# Fitting a helical minibinder to a TusC homolog

The starting design was a helical minibinder of 93 residues, modelled against a homolog of the protein TusC.

Target sequence: MSKICIINTRPPYGSTAAKDALDTALVSASYDQDTSLLFLGDGIYQLMKGQQPEALPQKNPGAMFQALEMYGIENVLLCLEDMLDRGLQESDLTIPVQLLARKEIGGWLGQQDRVFNF

Starting binder sequence: SKIIEKLLDYYYDKKGNPEYKGEGYKERLLLRELLEGIKLSEKQLEKIARMFVFFIEEFGDDSKDLIKRILAFMKPEDAEKVIKEVIEILKSQ

The binder's helix 2 lay across the target's strand residues I4, F116 and F118 and reached the target helix bearing V27 and Y31. Helix 3 rested on the target's A63, A67, M70 and Y71, while helix 4 met D23, L26 and V27. At one edge, binder E23 formed a salt bridge with target R10.

All structures and changes in binding described here were predicted by computation, and none was measured. Each step made one replacement in the template, meaning the best design up to that point, and was judged against it.

## Helix 3 and the loop after helix 4

The first step was F55->Y, in helix 3, where the phenylalanine lay against target A67 and Y71. The replacement was computed to be unfavorable and was not kept. Tyrosine still touched A67 but no longer Y71, and binder I70 lost target L26. The added hydroxyl found no hydrogen-bond partner on the target, which may have been costly in a largely nonpolar patch.

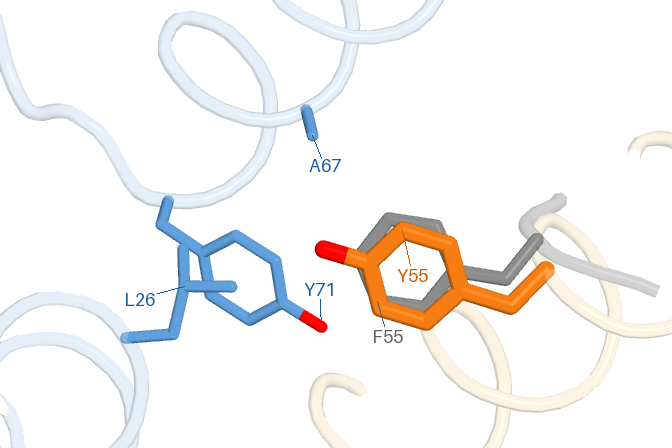
F55->Y near target L26, A67 and Y71, with the old side chain in gray, the new one in orange and target residues in blue. Each close-up shows one of several predicted models, with close polar atoms joined by dashes; the description keeps to bonds found in a majority of the models.

In the loop after helix 4, M74->W replaced a methionine that only grazed target Y31. This was computed to be strongly unfavorable, and methionine stayed. The tryptophan did pack against target V27 and Y31, so the contacts alone did not explain the result. Its large, rigid ring may have been awkward to accommodate.

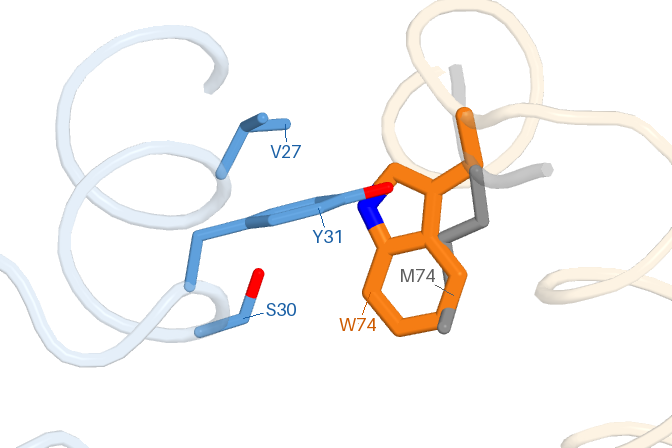
M74->W beside target V27, S30 and Y31.

Next came K75->R, at a lysine whose backbone hydrogen-bonded to target Y31. The computed effect was unfavorable, leaving the template unchanged. Arginine made no lasting contact with the target, and binder L31 and M51 lost target S28 and M70. Although the charge was conserved, the new side chain may have shifted the loop enough to break the backbone bond.

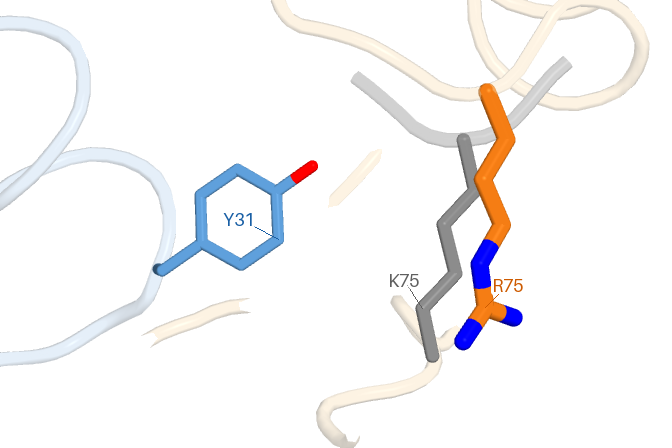
K75->R next to target Y31.

## The target's strands and the helix bearing Y31

L34->Y changed a leucine in helix 2 that touched target I4. It was computed to be favorable, and the design with Y34 became the template. Tyrosine kept I4, extended its packing to target S2 and R114, and hydrogen-bonded to S2. This part of the sheet mixes polar and nonpolar groups, and a longer aromatic side chain probably covered it better. Helix 3 also adjusted, gaining contacts with target Y71 while giving up others.

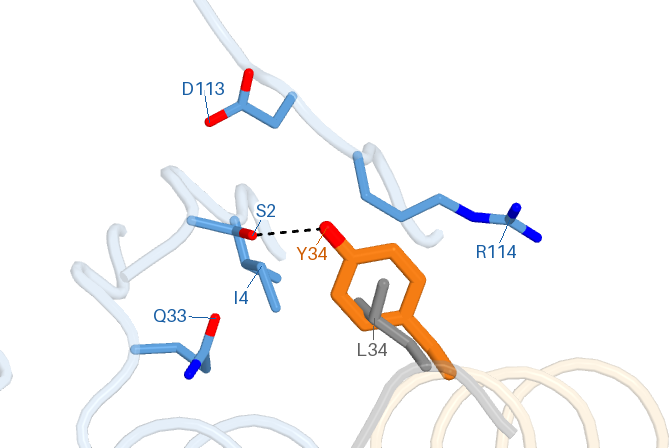
L34->Y among target S2, I4, Q33, D113 and R114.

The following step, M74->Y, returned to the loop methionine, which in this template rested on target Y31. The replacement was computed to be favorable and was carried forward. Like tryptophan, tyrosine packed against target V27 and Y31, but it also hydrogen-bonded to S30. A smaller ring with a well-placed hydroxyl plausibly made the difference, although the two were tested on different templates.

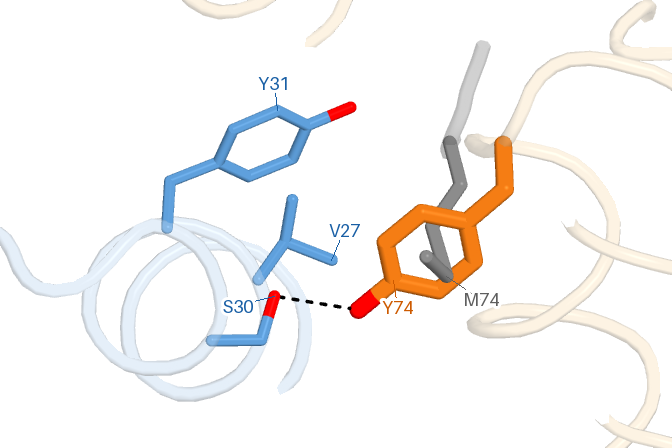
M74->Y beside target V27, S30 and Y31.

Binder L35, in helix 2, touched target Y31 and Q33 before the step L35->I. The outcome was computed to be highly unfavorable, so leucine remained. Isoleucine held Y31 but lost Q33, and binder F73 also came away from Y31. The two side chains are isomers, but isoleucine branches closer to the backbone, which likely spoiled the fit around the target's ring.

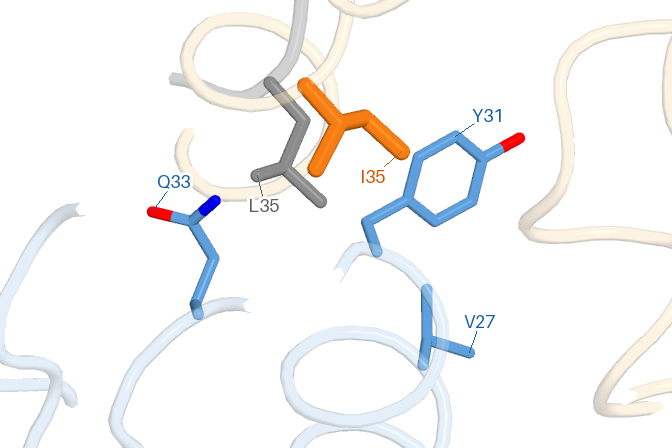
L35->I near target V27, Y31 and Q33.

One turn earlier in that helix, L31->M replaced a leucine lying against target T24, V27 and F116. This step was computed to be favorable, and M31 joined Y34 and Y74 in the template. Methionine kept T24 and F116, gave up V27, and reached I4 and S28. Its flexible, unbranched chain probably fitted better between the target's helix and sheet. Nearby, binder R28 gained a salt bridge with target D20.

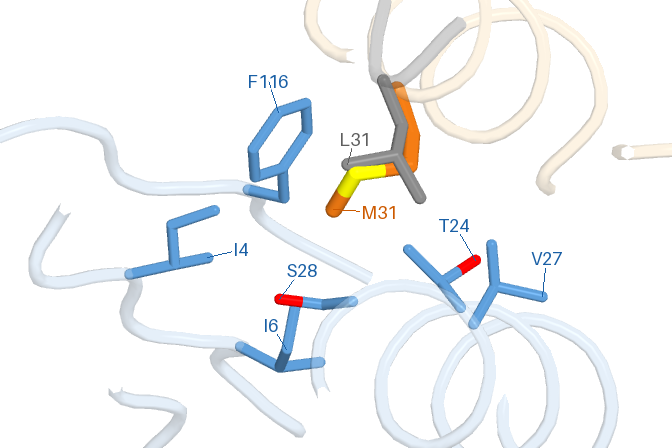
L31->M among target I4, I6, T24, V27, S28 and F116.

## Polar edges of the interface

E23->N altered the loop before helix 2, where glutamate formed a salt bridge with target R10, touched S15 and hydrogen-bonded through its backbone to T16. The change was computed to be neutral, and the template kept E23. Asparagine traded those interactions for packing against target A17. The salt bridge may have been worth little, as is common where water competes for both charges.

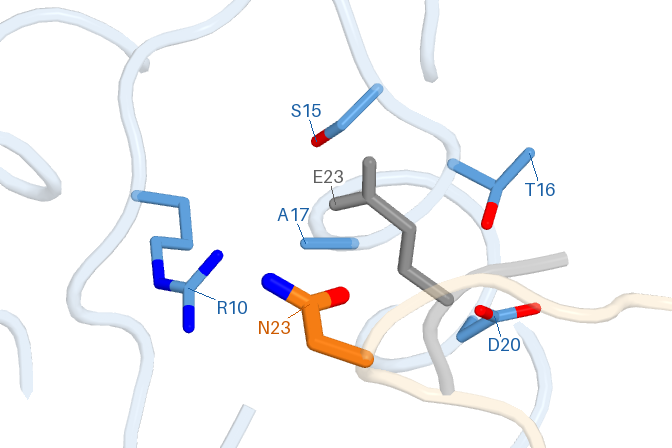
E23->N near target R10, S15, T16, A17 and D20.

In helix 3, K47->R exchanged a lysine that paired with target D32 and leaned on Y71. It was computed to make essentially no difference and was not adopted. Arginine preserved the salt bridge and hydrogen-bonded to the backbone of target A29 and S30, but left Y71. With the charge pair intact, those gains and losses may simply have balanced.

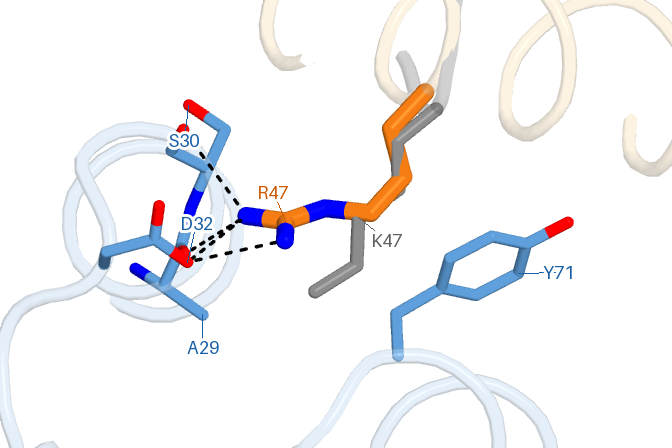
K47->R with target A29, S30, D32 and Y71.

The step G22->V changed a loop glycine that had only a faint contact with target T16 and D20. It was computed to be unfavorable, so glycine was retained. Valine had no consistent target contact, while binder Y20 lost its hydrogen bond to target D20 and binder E23 lost S15. Glycine permits backbone angles that valine resists, and the loop probably relied on that freedom to position its neighbours.

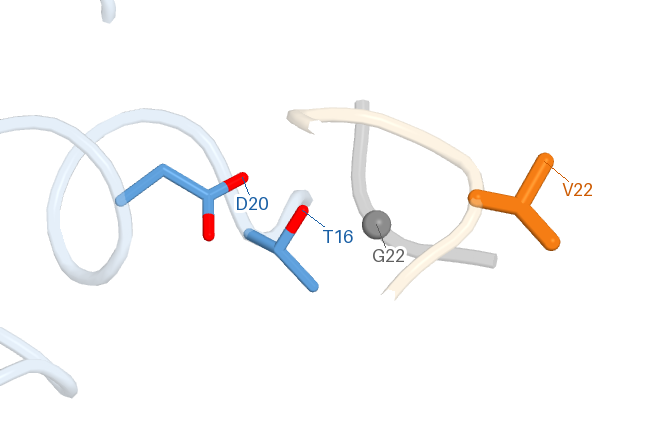
G22->V close to target T16 and D20.

## Helix 2 beside target F116

E27->V replaced a glutamate stretched along target F116, N117 and F118. The computed change was large and unfavorable, and the template stood. Valine touched both phenylalanines but not N117, and several contacts weakened as far away as helices 3 and 4. Glutamate can pack with its methylene groups while keeping its charge in water. Valine's shorter reach and poorer helix propensity may both have counted against it.

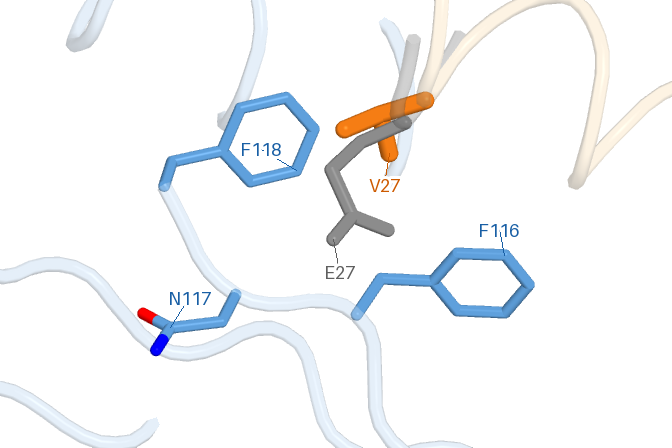
E27->V against target F116, N117 and F118.

Binder L30 also touched target F116, and the next replacement was L30->K. This was computed to be about neutral, so leucine stayed. Lysine kept F116 and added a hydrogen bond to the backbone of target V115, while binder M31 and Y34 lost some packing on the sheet. The position seemed exposed enough to tolerate a charge, without any net gain from the new bond.

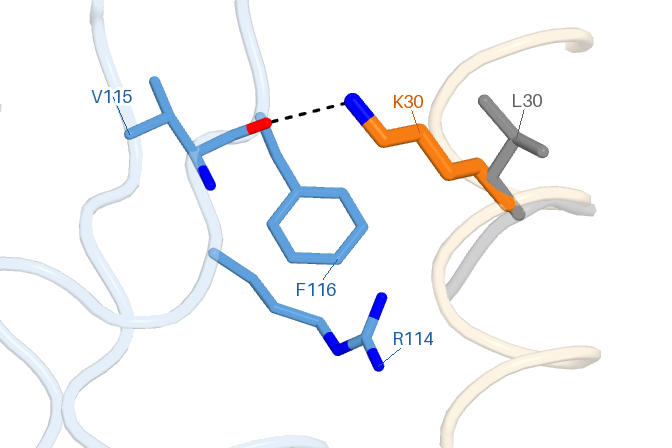
L30->K beside target R114, V115 and F116.

## Helix 3 and the loop leading into it

K47->Y revisited the lysine that bridged to target D32 and touched Y71. The step was computed to be unfavorable and was dropped. Tyrosine hydrogen-bonded to the backbone of target M70 but made neither original contact, and binder Q44 and F54 lost packing too. Since arginine had been tolerated, the likeliest reading was that a positive charge opposite D32 mattered.

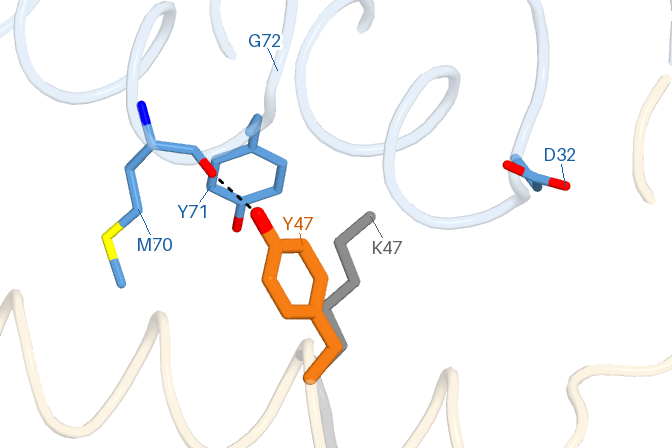
K47->Y near target D32, M70, Y71 and G72.

Further along helix 3, F54->Q replaced a ring that covered target A63, A67 and M70. It was computed to be very unfavorable, and F54 was kept. Of those partners, glutamine retained only M70. Alanines on a helix leave a shallow nonpolar surface that a broad ring covers well, and a slimmer, polar side chain probably left it bare.

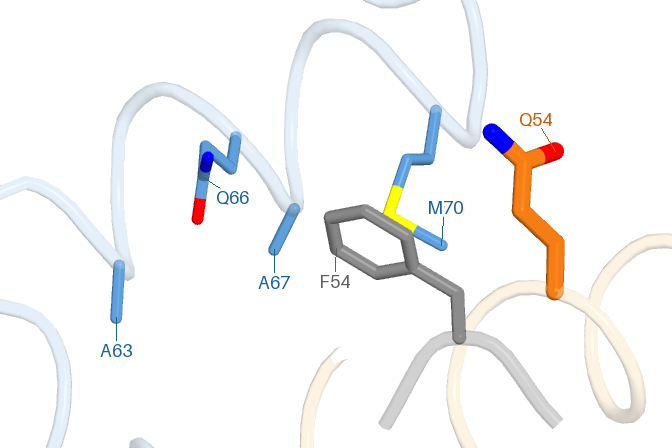
F54->Q facing target A63, Q66, A67 and M70.

In the loop between helices 2 and 3, L40->H changed another residue in contact with target Y31. The computed result was unfavorable, with no change to the template. Histidine still packed on Y31, so the local contacts offered little explanation. Its polar ring may have suited the nonpolar cluster with binder L35 and I38 less well, and binder M31 and Y34 did lose some contact with the sheet.

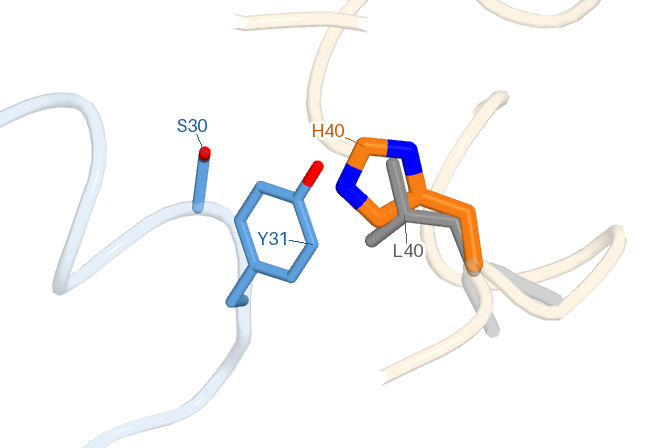
L40->H next to target S30 and Y31.

F59->D, near the end of helix 3, replaced a phenylalanine set against target P57, A63 and M64. This replacement was computed to be unfavorable and was discarded. Aspartate kept P57 and hydrogen-bonded to the backbone of target Q58 and K59, but lost A63 and M64. Binder F54, F55 and E58 also lost packing on that helix. The new bonds apparently could not make up for the lost nonpolar surface.

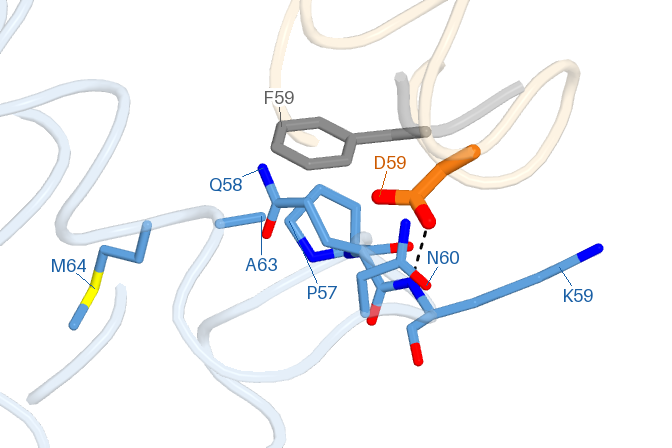
F59->D among target P57, Q58, K59, N60, A63 and M64.

## Helix 2 along the sheet

L30->A shortened the leucine that lay on target F116. The effect was computed to be negligible, and the template kept L30. Even alanine touched F116, and binder E27 gained a hydrogen bond to the backbone of target N117. Together with the lysine result, this suggested that the outer part of the leucine contributed little.

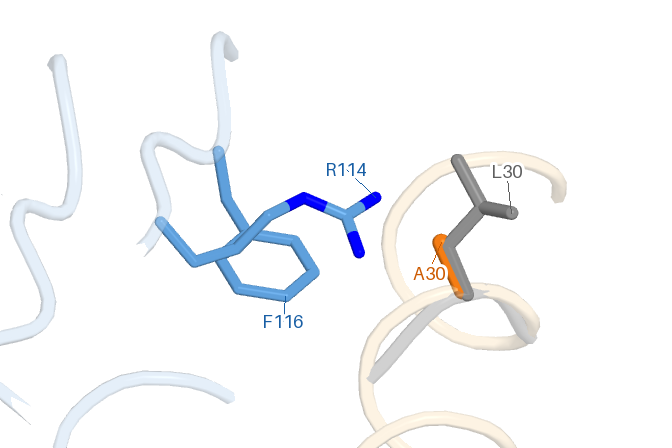
L30->A near target R114 and F116.

Y34->W enlarged the tyrosine that hydrogen-bonded to target S2 and packed on S2, I4, R114 and F116. It was computed to be neutral, so tyrosine was retained. Tryptophan lost S2, kept the other partners and hydrogen-bonded to target Q33 instead. The site therefore seemed to accept either aromatic ring with a polar group, without needing the bond to S2 in particular.

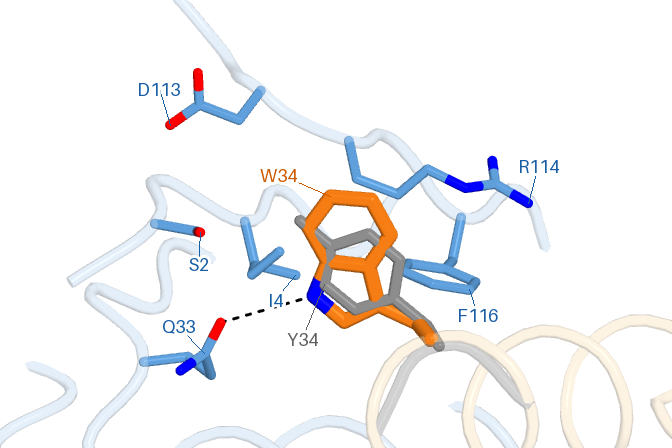
Y34->W among target S2, I4, Q33, D113, R114 and F116.

## What the target asks of a binder

The best design carried L31->M, L34->Y and M74->Y. It was computed to be far more favorable than the start, and its interface was predicted with confidence.

Final binder sequence: SKIIEKLLDYYYDKKGNPEYKGEGYKERLLMREYLEGIKLSEKQLEKIARMFVFFIEEFGDDSKDLIKRILAFYKPEDAEKVIKEVIEILKSQ

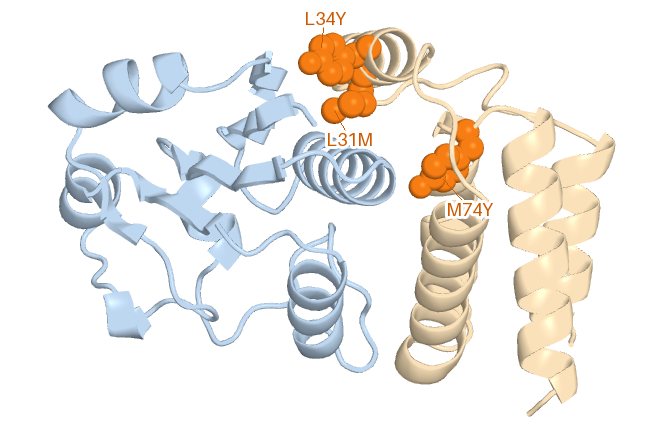
The whole final complex, with the target in pale blue, the binder in pale orange and the side chains that differ from the start as orange spheres.

The predictions favored close packing in three areas. Over the target's sheet, they preferred flexible methionine at binder position 31, tyrosine or tryptophan at 34, and glutamate over valine at 27. Around target V27 and Y31, they favored leucines at binder positions 35 and 40, and a tyrosine at 74 that could reach target S30. Along the target surface from P57 to Y71, they favored phenylalanines at binder positions 54, 55 and 59.

At the edges, the predictions supported a positive charge at binder position 47 opposite target D32, glycine at 22 and lysine over arginine at 75. Positions 23 and 30 tolerated the replacements tried.

They argued against adding polarity at binder positions 40, 54, 55 and 59, against beta-branched side chains at 22, 27 and 35, and against tryptophan at 74. New hydrogen bonds accompanied predicted gains when they came with broader packing, but did not compensate for losing nonpolar cover or the charge pair with D32.